Editing a minibinder against pyridoxamine 5'-phosphate oxidase

The target is pyridoxamine 5'-phosphate oxidase from Nonomuraea.

Target sequence: MADWEALRIADGAMAELGRKIIDRLSIAYLATVTADGWPRVHPVCPFFHGTGIYVGLIETSPKCRDLLRDGRYVLHALPGPSDAEFWLRGRARAVDDGERAELARAEHGAIPDTSRVFELLIATAHTAVYRPGENDLPAPTRRRWAAALVERAADA

Starting binder sequence: DYSKVRERIEERVKAMDIIFDDDDEDDDEQIKFAVAKLLKLAVNNGMDPSTFRDMIKEIVDGAGLSDALKDRILEFAQEILDDYFKSRSGSSS

All structures and binding outcomes here are computed predictions; none has been measured.

Step 1. Problem: Binder Glu29 hydrogen-bonds to target Ser115, while Met16 and Ala34 graze target Ile27 and Cys45, respectively. What does M16W+E29I+A34W do? Solution: Predicted affinity is much lower, so the starting design remains the parent sequence. Ile29 loses the hydrogen bond and Trp34 presses on target Cys45. The bulky tryptophans may fit poorly, but no edit is tested alone.

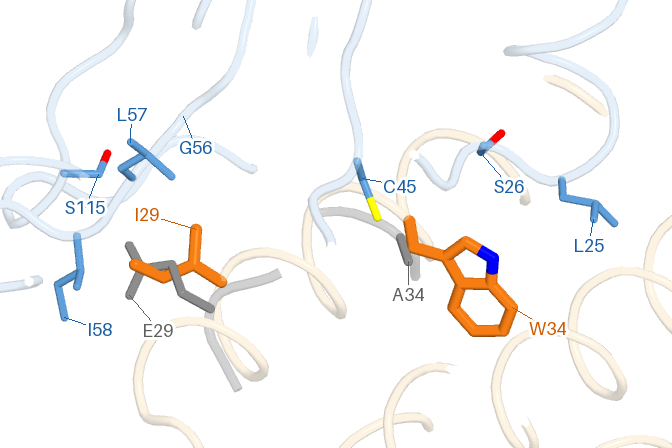
E29I+A34W near target Cys45, Ile58 and Ser115, with old side chains gray, new ones orange and target residues blue. Throughout, dashed lines are the polar contacts of just the one model drawn; the text counts only contacts that most of the models share.

Step 2. Problem: Binder Arg12, in helix 1, hydrogen-bonds to target Ser26 and the backbone of Asp23 and Arg24; binder Lys32 brushes target Pro112. How does R12L+K32E fare? Solution: The pair is predicted to weaken binding and is dropped. Leu12 touches target Ser26 and Ile27, but its side chain cannot hydrogen-bond, a plausible cause.

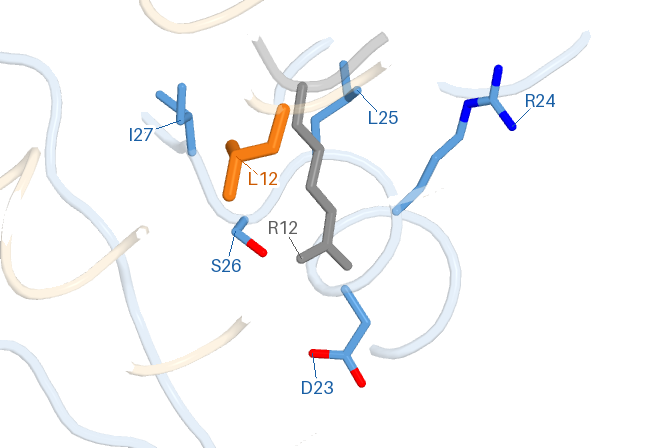
R12L beside target Asp23 through Ile27.

Step 3. Problem: Binder Phe33, in helix 2, lies against target Cys45, Gly56, Ile111 and Pro112; binder Asp24 skims target His42. What follows from D24E+F33I? Solution: Predicted affinity is about the same, and the parent sequence stays. Glu24 has no lasting contact, while Ile33 meets target Cys45 and Phe47, suggesting this nonpolar patch does not require an aromatic partner.

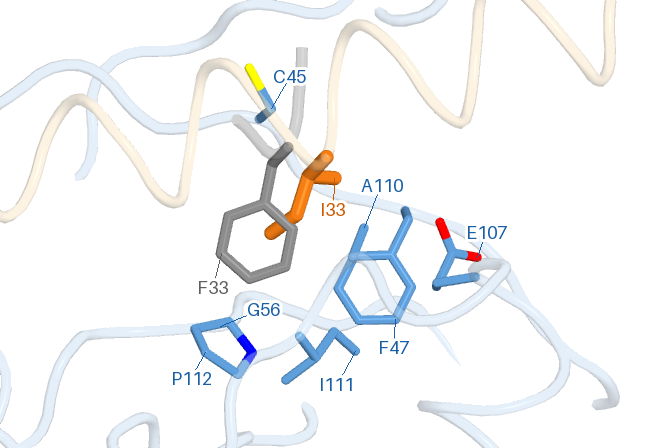
F33I among target Cys45, Phe47 and Ile111.

Step 4. Problem: Binder Arg8 grazes target Asp23, Asp26 forms a salt bridge with target Lys63, and Lys37 touches target Ser26. What about R8F+D26Y+K37L? Solution: A large predicted loss rules it out. Leu37 reaches target Cys45 and Phe47, but neither new aromatic residue finds a steady partner. Losing the salt bridge probably contributes.

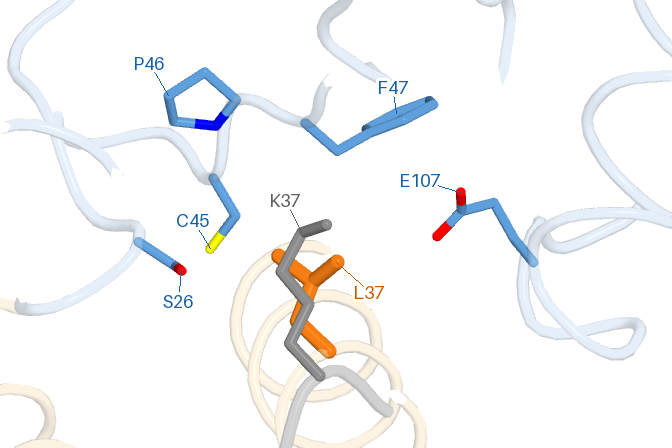
K37L near target Ser26, Cys45 and Phe47.

Step 5. Problem: Binder Glu25, in a loop, has no stable contact, while Glu29 touches target Ile58, Pro112 and Ser115. What happens with E25D+E29T? Solution: Predicted affinity is higher, and both edits enter the parent sequence. The new residues touch the target only lightly, but binder Asp24 gains bonds to target His42 and Lys63, and binder Asp26 to the backbone of target Ile58. Shorter side chains may let the acidic loop settle closer.

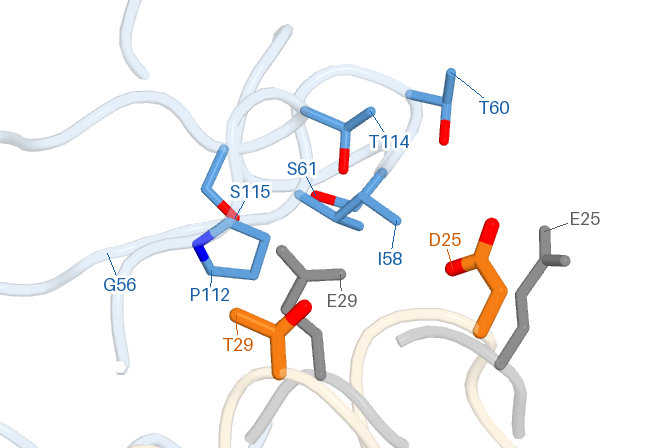
E25D+E29T near target Ile58, Ser61 and Ser115.

Step 6. Problem: Binder Phe33 now contacts target Phe47, Gly56, Ala110 and Ile111; binder Tyr84, in helix 4, meets target His108; binder Arg8 lacks a steady partner. How does R8Q+F33L+Y84W compare? Solution: It is predicted to be helpful and is carried forward. Leu33 nestles among target Cys45, Phe47, Glu107 and Ala110. In the binder, Gln8 stays free, Trp84 keeps target His108, and Lys37 gains a salt bridge to target Asp23. Leucine's shape or tryptophan's broader ring may improve the fit.

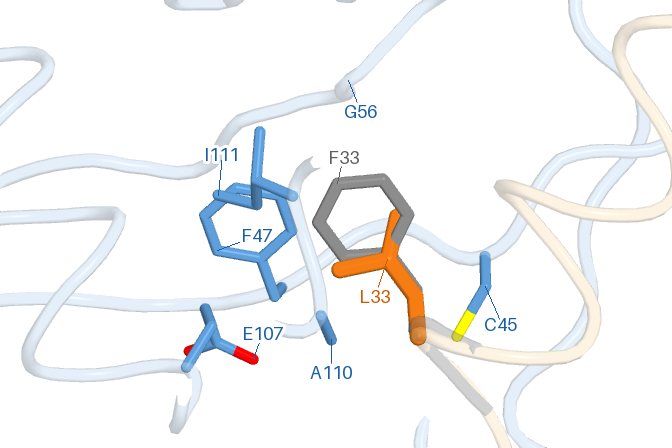
F33L among target Cys45, Phe47 and Ala110.

Step 7. Problem: Binder Arg12 hydrogen-bonds to target Asp23 and Ser26, and binder Lys32 rests on target Ala110. Does R12N+K32H matter? Solution: It is predicted to be harmless, but is not adopted. His32 keeps the same partner, and Asn12 hydrogen-bonds to target Arg24 and Ser26. Hydrogen bonding may count for more than charge at position 12.

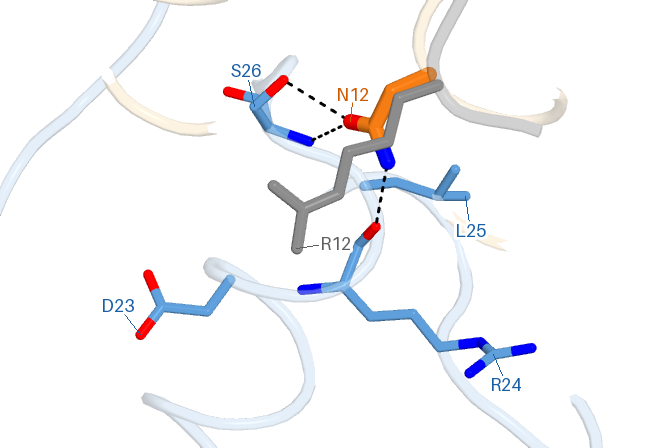
R12N beside target Asp23 through Ser26.

Step 8. Problem: In helix 2, binder Gln30 hydrogen-bonds to the target backbone at Cys45 and Gly56, and binder Lys40 forms a salt bridge with target Glu107. What does Q30I+K40H bring? Solution: It is predicted to weaken binding greatly and is discarded. Ile30 touches target Val44 and Cys45 without those bonds; His40 retains a backbone bond to target Ala106 but lacks the salt bridge. Either polar loss could be responsible.

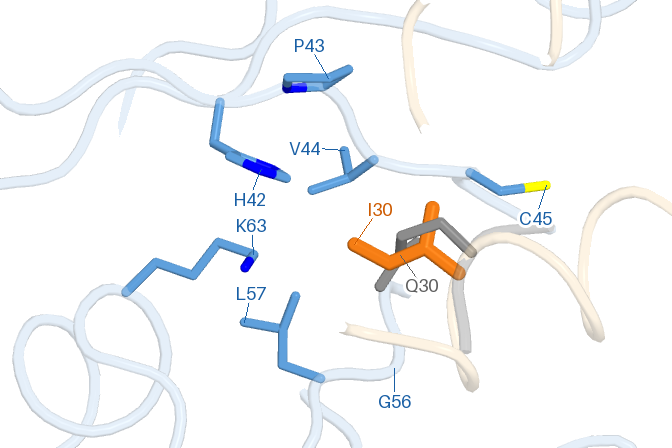
Q30I near target Val44, Cys45 and Gly56.

Step 9. Problem: Binder Glu11 and Asp24 form salt bridges with target Arg24 and Lys63, respectively, and binder Ala15 sits against target Leu25. How does E11K+A15S+D24G turn out? Solution: Predicted affinity is lower, so the parent sequence stands. Lys11 puts a positive charge beside target Arg24, Ser15 only brushes target Leu25, and Gly24 loses contact. Charge repulsion is a likely contributor.

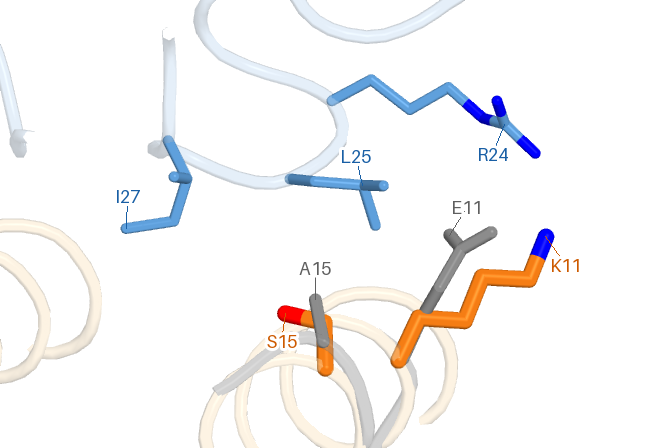
E11K+A15S beside target Arg24 and Leu25.

Step 10. Problem: Binder Asp24 engages target His42 and Lys63, and binder Asp83 touches target His108. What if D24N+D83Q removes both charges? Solution: Predicted affinity hardly moves, and neither edit is kept. Asn24 hydrogen-bonds to target Lys63 and Gln83 still meets target His108, so neither charge seems essential.

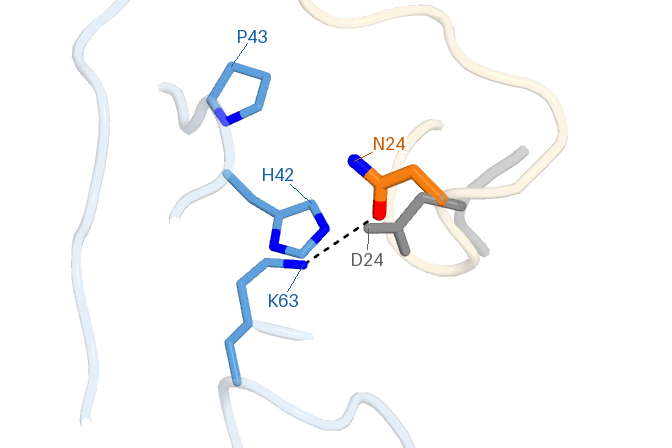
D24N near target His42 and Lys63.

Step 11. Problem: Binder Arg12 bonds to target Asp23 and Ser26, while binder Leu33 fills the patch around target Cys45 and Phe47. What comes of R12G+L33N? Solution: The pair is predicted to be very harmful and is rejected. Gly12 loses the hydrogen bonds, and Asn33 retains only target Cys45. Removing a bonding side chain and placing an amide on a nonpolar surface may both be costly.

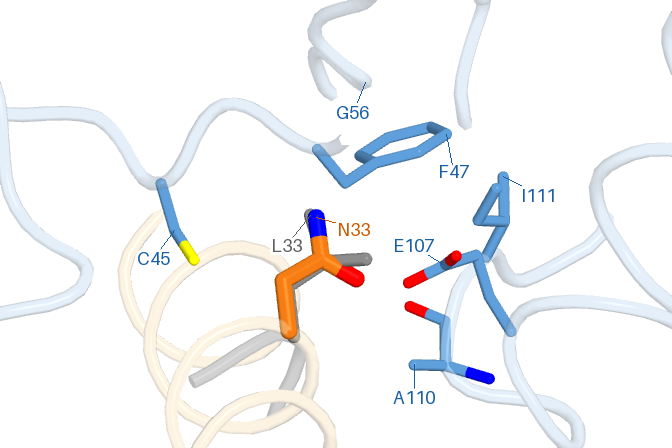
L33N among target Cys45, Phe47 and Ala110.

Step 12. Problem: Binder Asp24 pairs with target Lys63, whereas binder Leu38 and Gly90 have no regular target partner. What is the effect of D24S+L38M+G90E? Solution: Predicted binding is essentially unchanged, and the parent sequence is retained. None of the new residues holds a target contact, again suggesting that this salt bridge is dispensable.

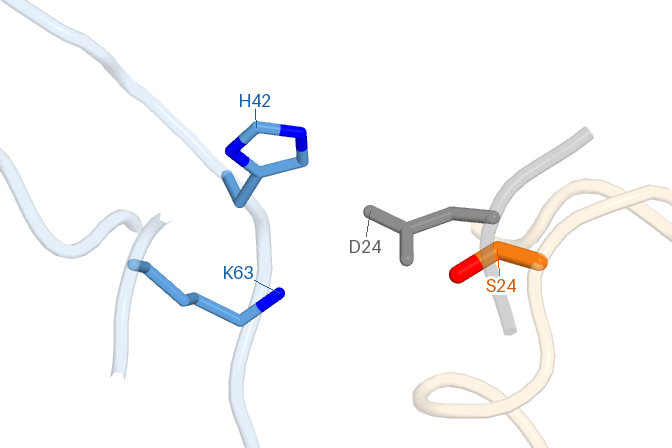
D24S near target His42 and Lys63.

Step 13. Problem: Binder Phe20 leans on target Ile27 and Pro43, and binder Ala34 grazes target Cys45. Where does F20Y+A34Q lead? Solution: There is no clear predicted gain or loss, and the edits are set aside. Tyr20 disengages, while Gln34 hydrogen-bonds to the target backbone at Leu25 and Ser26. These changes may offset each other.

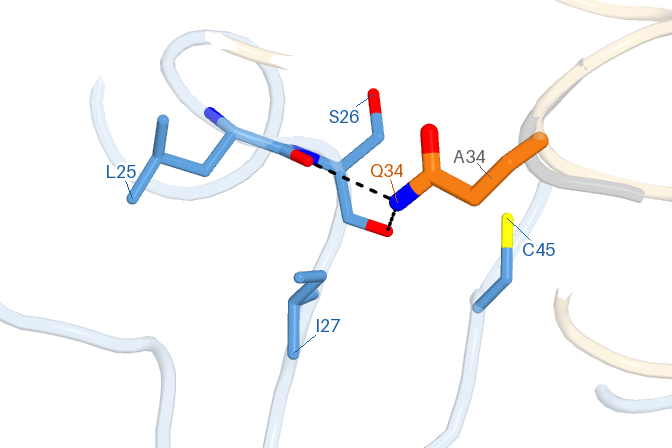
A34Q near target Leu25, Ser26 and Cys45.

Step 14. Problem: Binder Arg12 bonds to target Asp23 and Ser26, and binder Lys40 to target Ala106 and Glu107. How does R12Y+K40D perform? Solution: Predicted affinity is far lower, leaving the parent sequence in place. Tyr12 still hydrogen-bonds to the target backbone, while Asp40 trades lysine's interactions for a hydrogen bond to target His108. An acid probably suits target Glu107 poorly, though tyrosine's bulk may also matter.

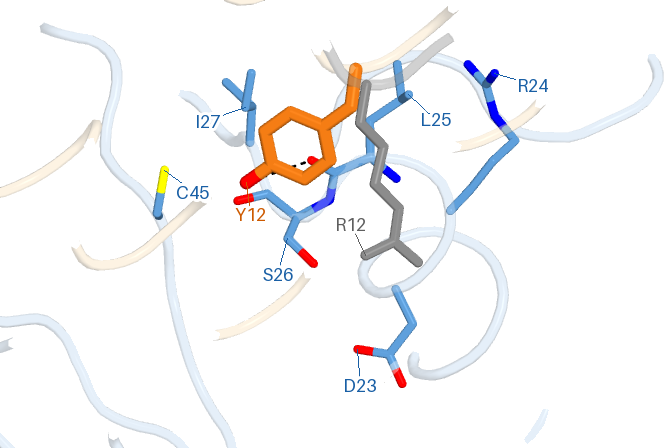
R12Y beside target Leu25, Ser26 and Ile27.

Step 15. Problem: Binder Ala36, in helix 2, only just reaches target Glu107 and Ala110, and binder Gly64 has no stable contact. What does A36M+G64D do? Solution: It is predicted to strengthen binding, and both edits are kept. Met36 lies against target Glu107, His108 and Ala110, while binder Asp64 remains unengaged. Methionine plausibly fills space that alanine leaves open, although its effect is not isolated.

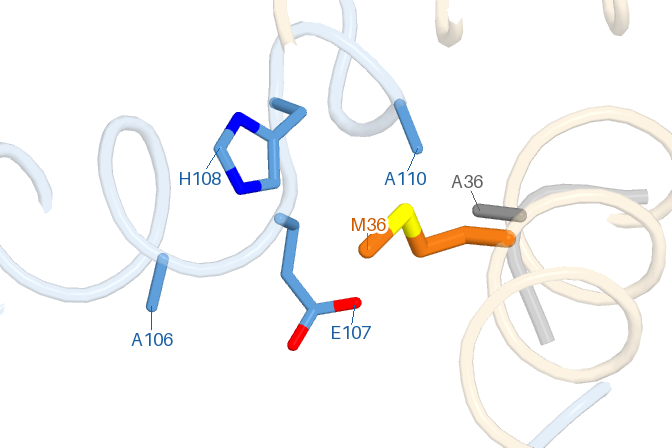
A36M near target Glu107, His108 and Ala110.

The best design comes from step 15 and carries R8Q+E25D+E29T+F33L+A36M+G64D+Y84W. Its predicted affinity is much higher than that of the starting design, and its interface is modelled with confidence.

Final binder sequence: DYSKVREQIEERVKAMDIIFDDDDDDDDTQIKLAVMKLLKLAVNNGMDPSTFRDMIKEIVDGADLSDALKDRILEFAQEILDDWFKSRSGSSS

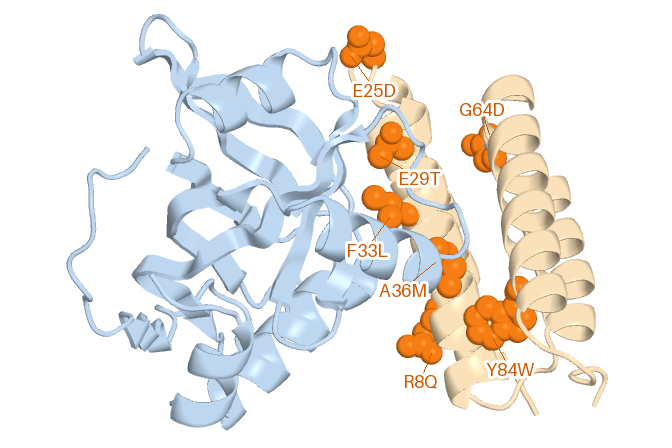
The final complex, with the target pale blue, the binder pale orange and side chains that differ from the start as orange spheres.

What does this target want from a binder? Because the edits come in groups, preferences at single positions are inferences. Along binder helix 2, the predictions favor a small residue such as threonine at 29, glutamine at 30 to bond with the target backbone, and a nonpolar residue such as leucine at 33 against target Cys45 and Phe47. They also favor methionine at 36 and lysine at 40, both facing target Glu107.

In binder helix 1, they favor an acid at 11 opposite target Arg24, a hydrogen-bonding arginine or asparagine at 12, and alanine at 15 against target Leu25. Binder Asp26, beside the short Asp25, supplies a charge partner for target Lys63, and binder Trp84 covers target His108. Binder position 24 tolerates several polar residues.

The predictions argue against reversing the binder's charges at 11 or 40, removing its polar side chains at 12 or 30, making position 33 polar, and combinations that put large aromatic residues at 16, 26 or 34.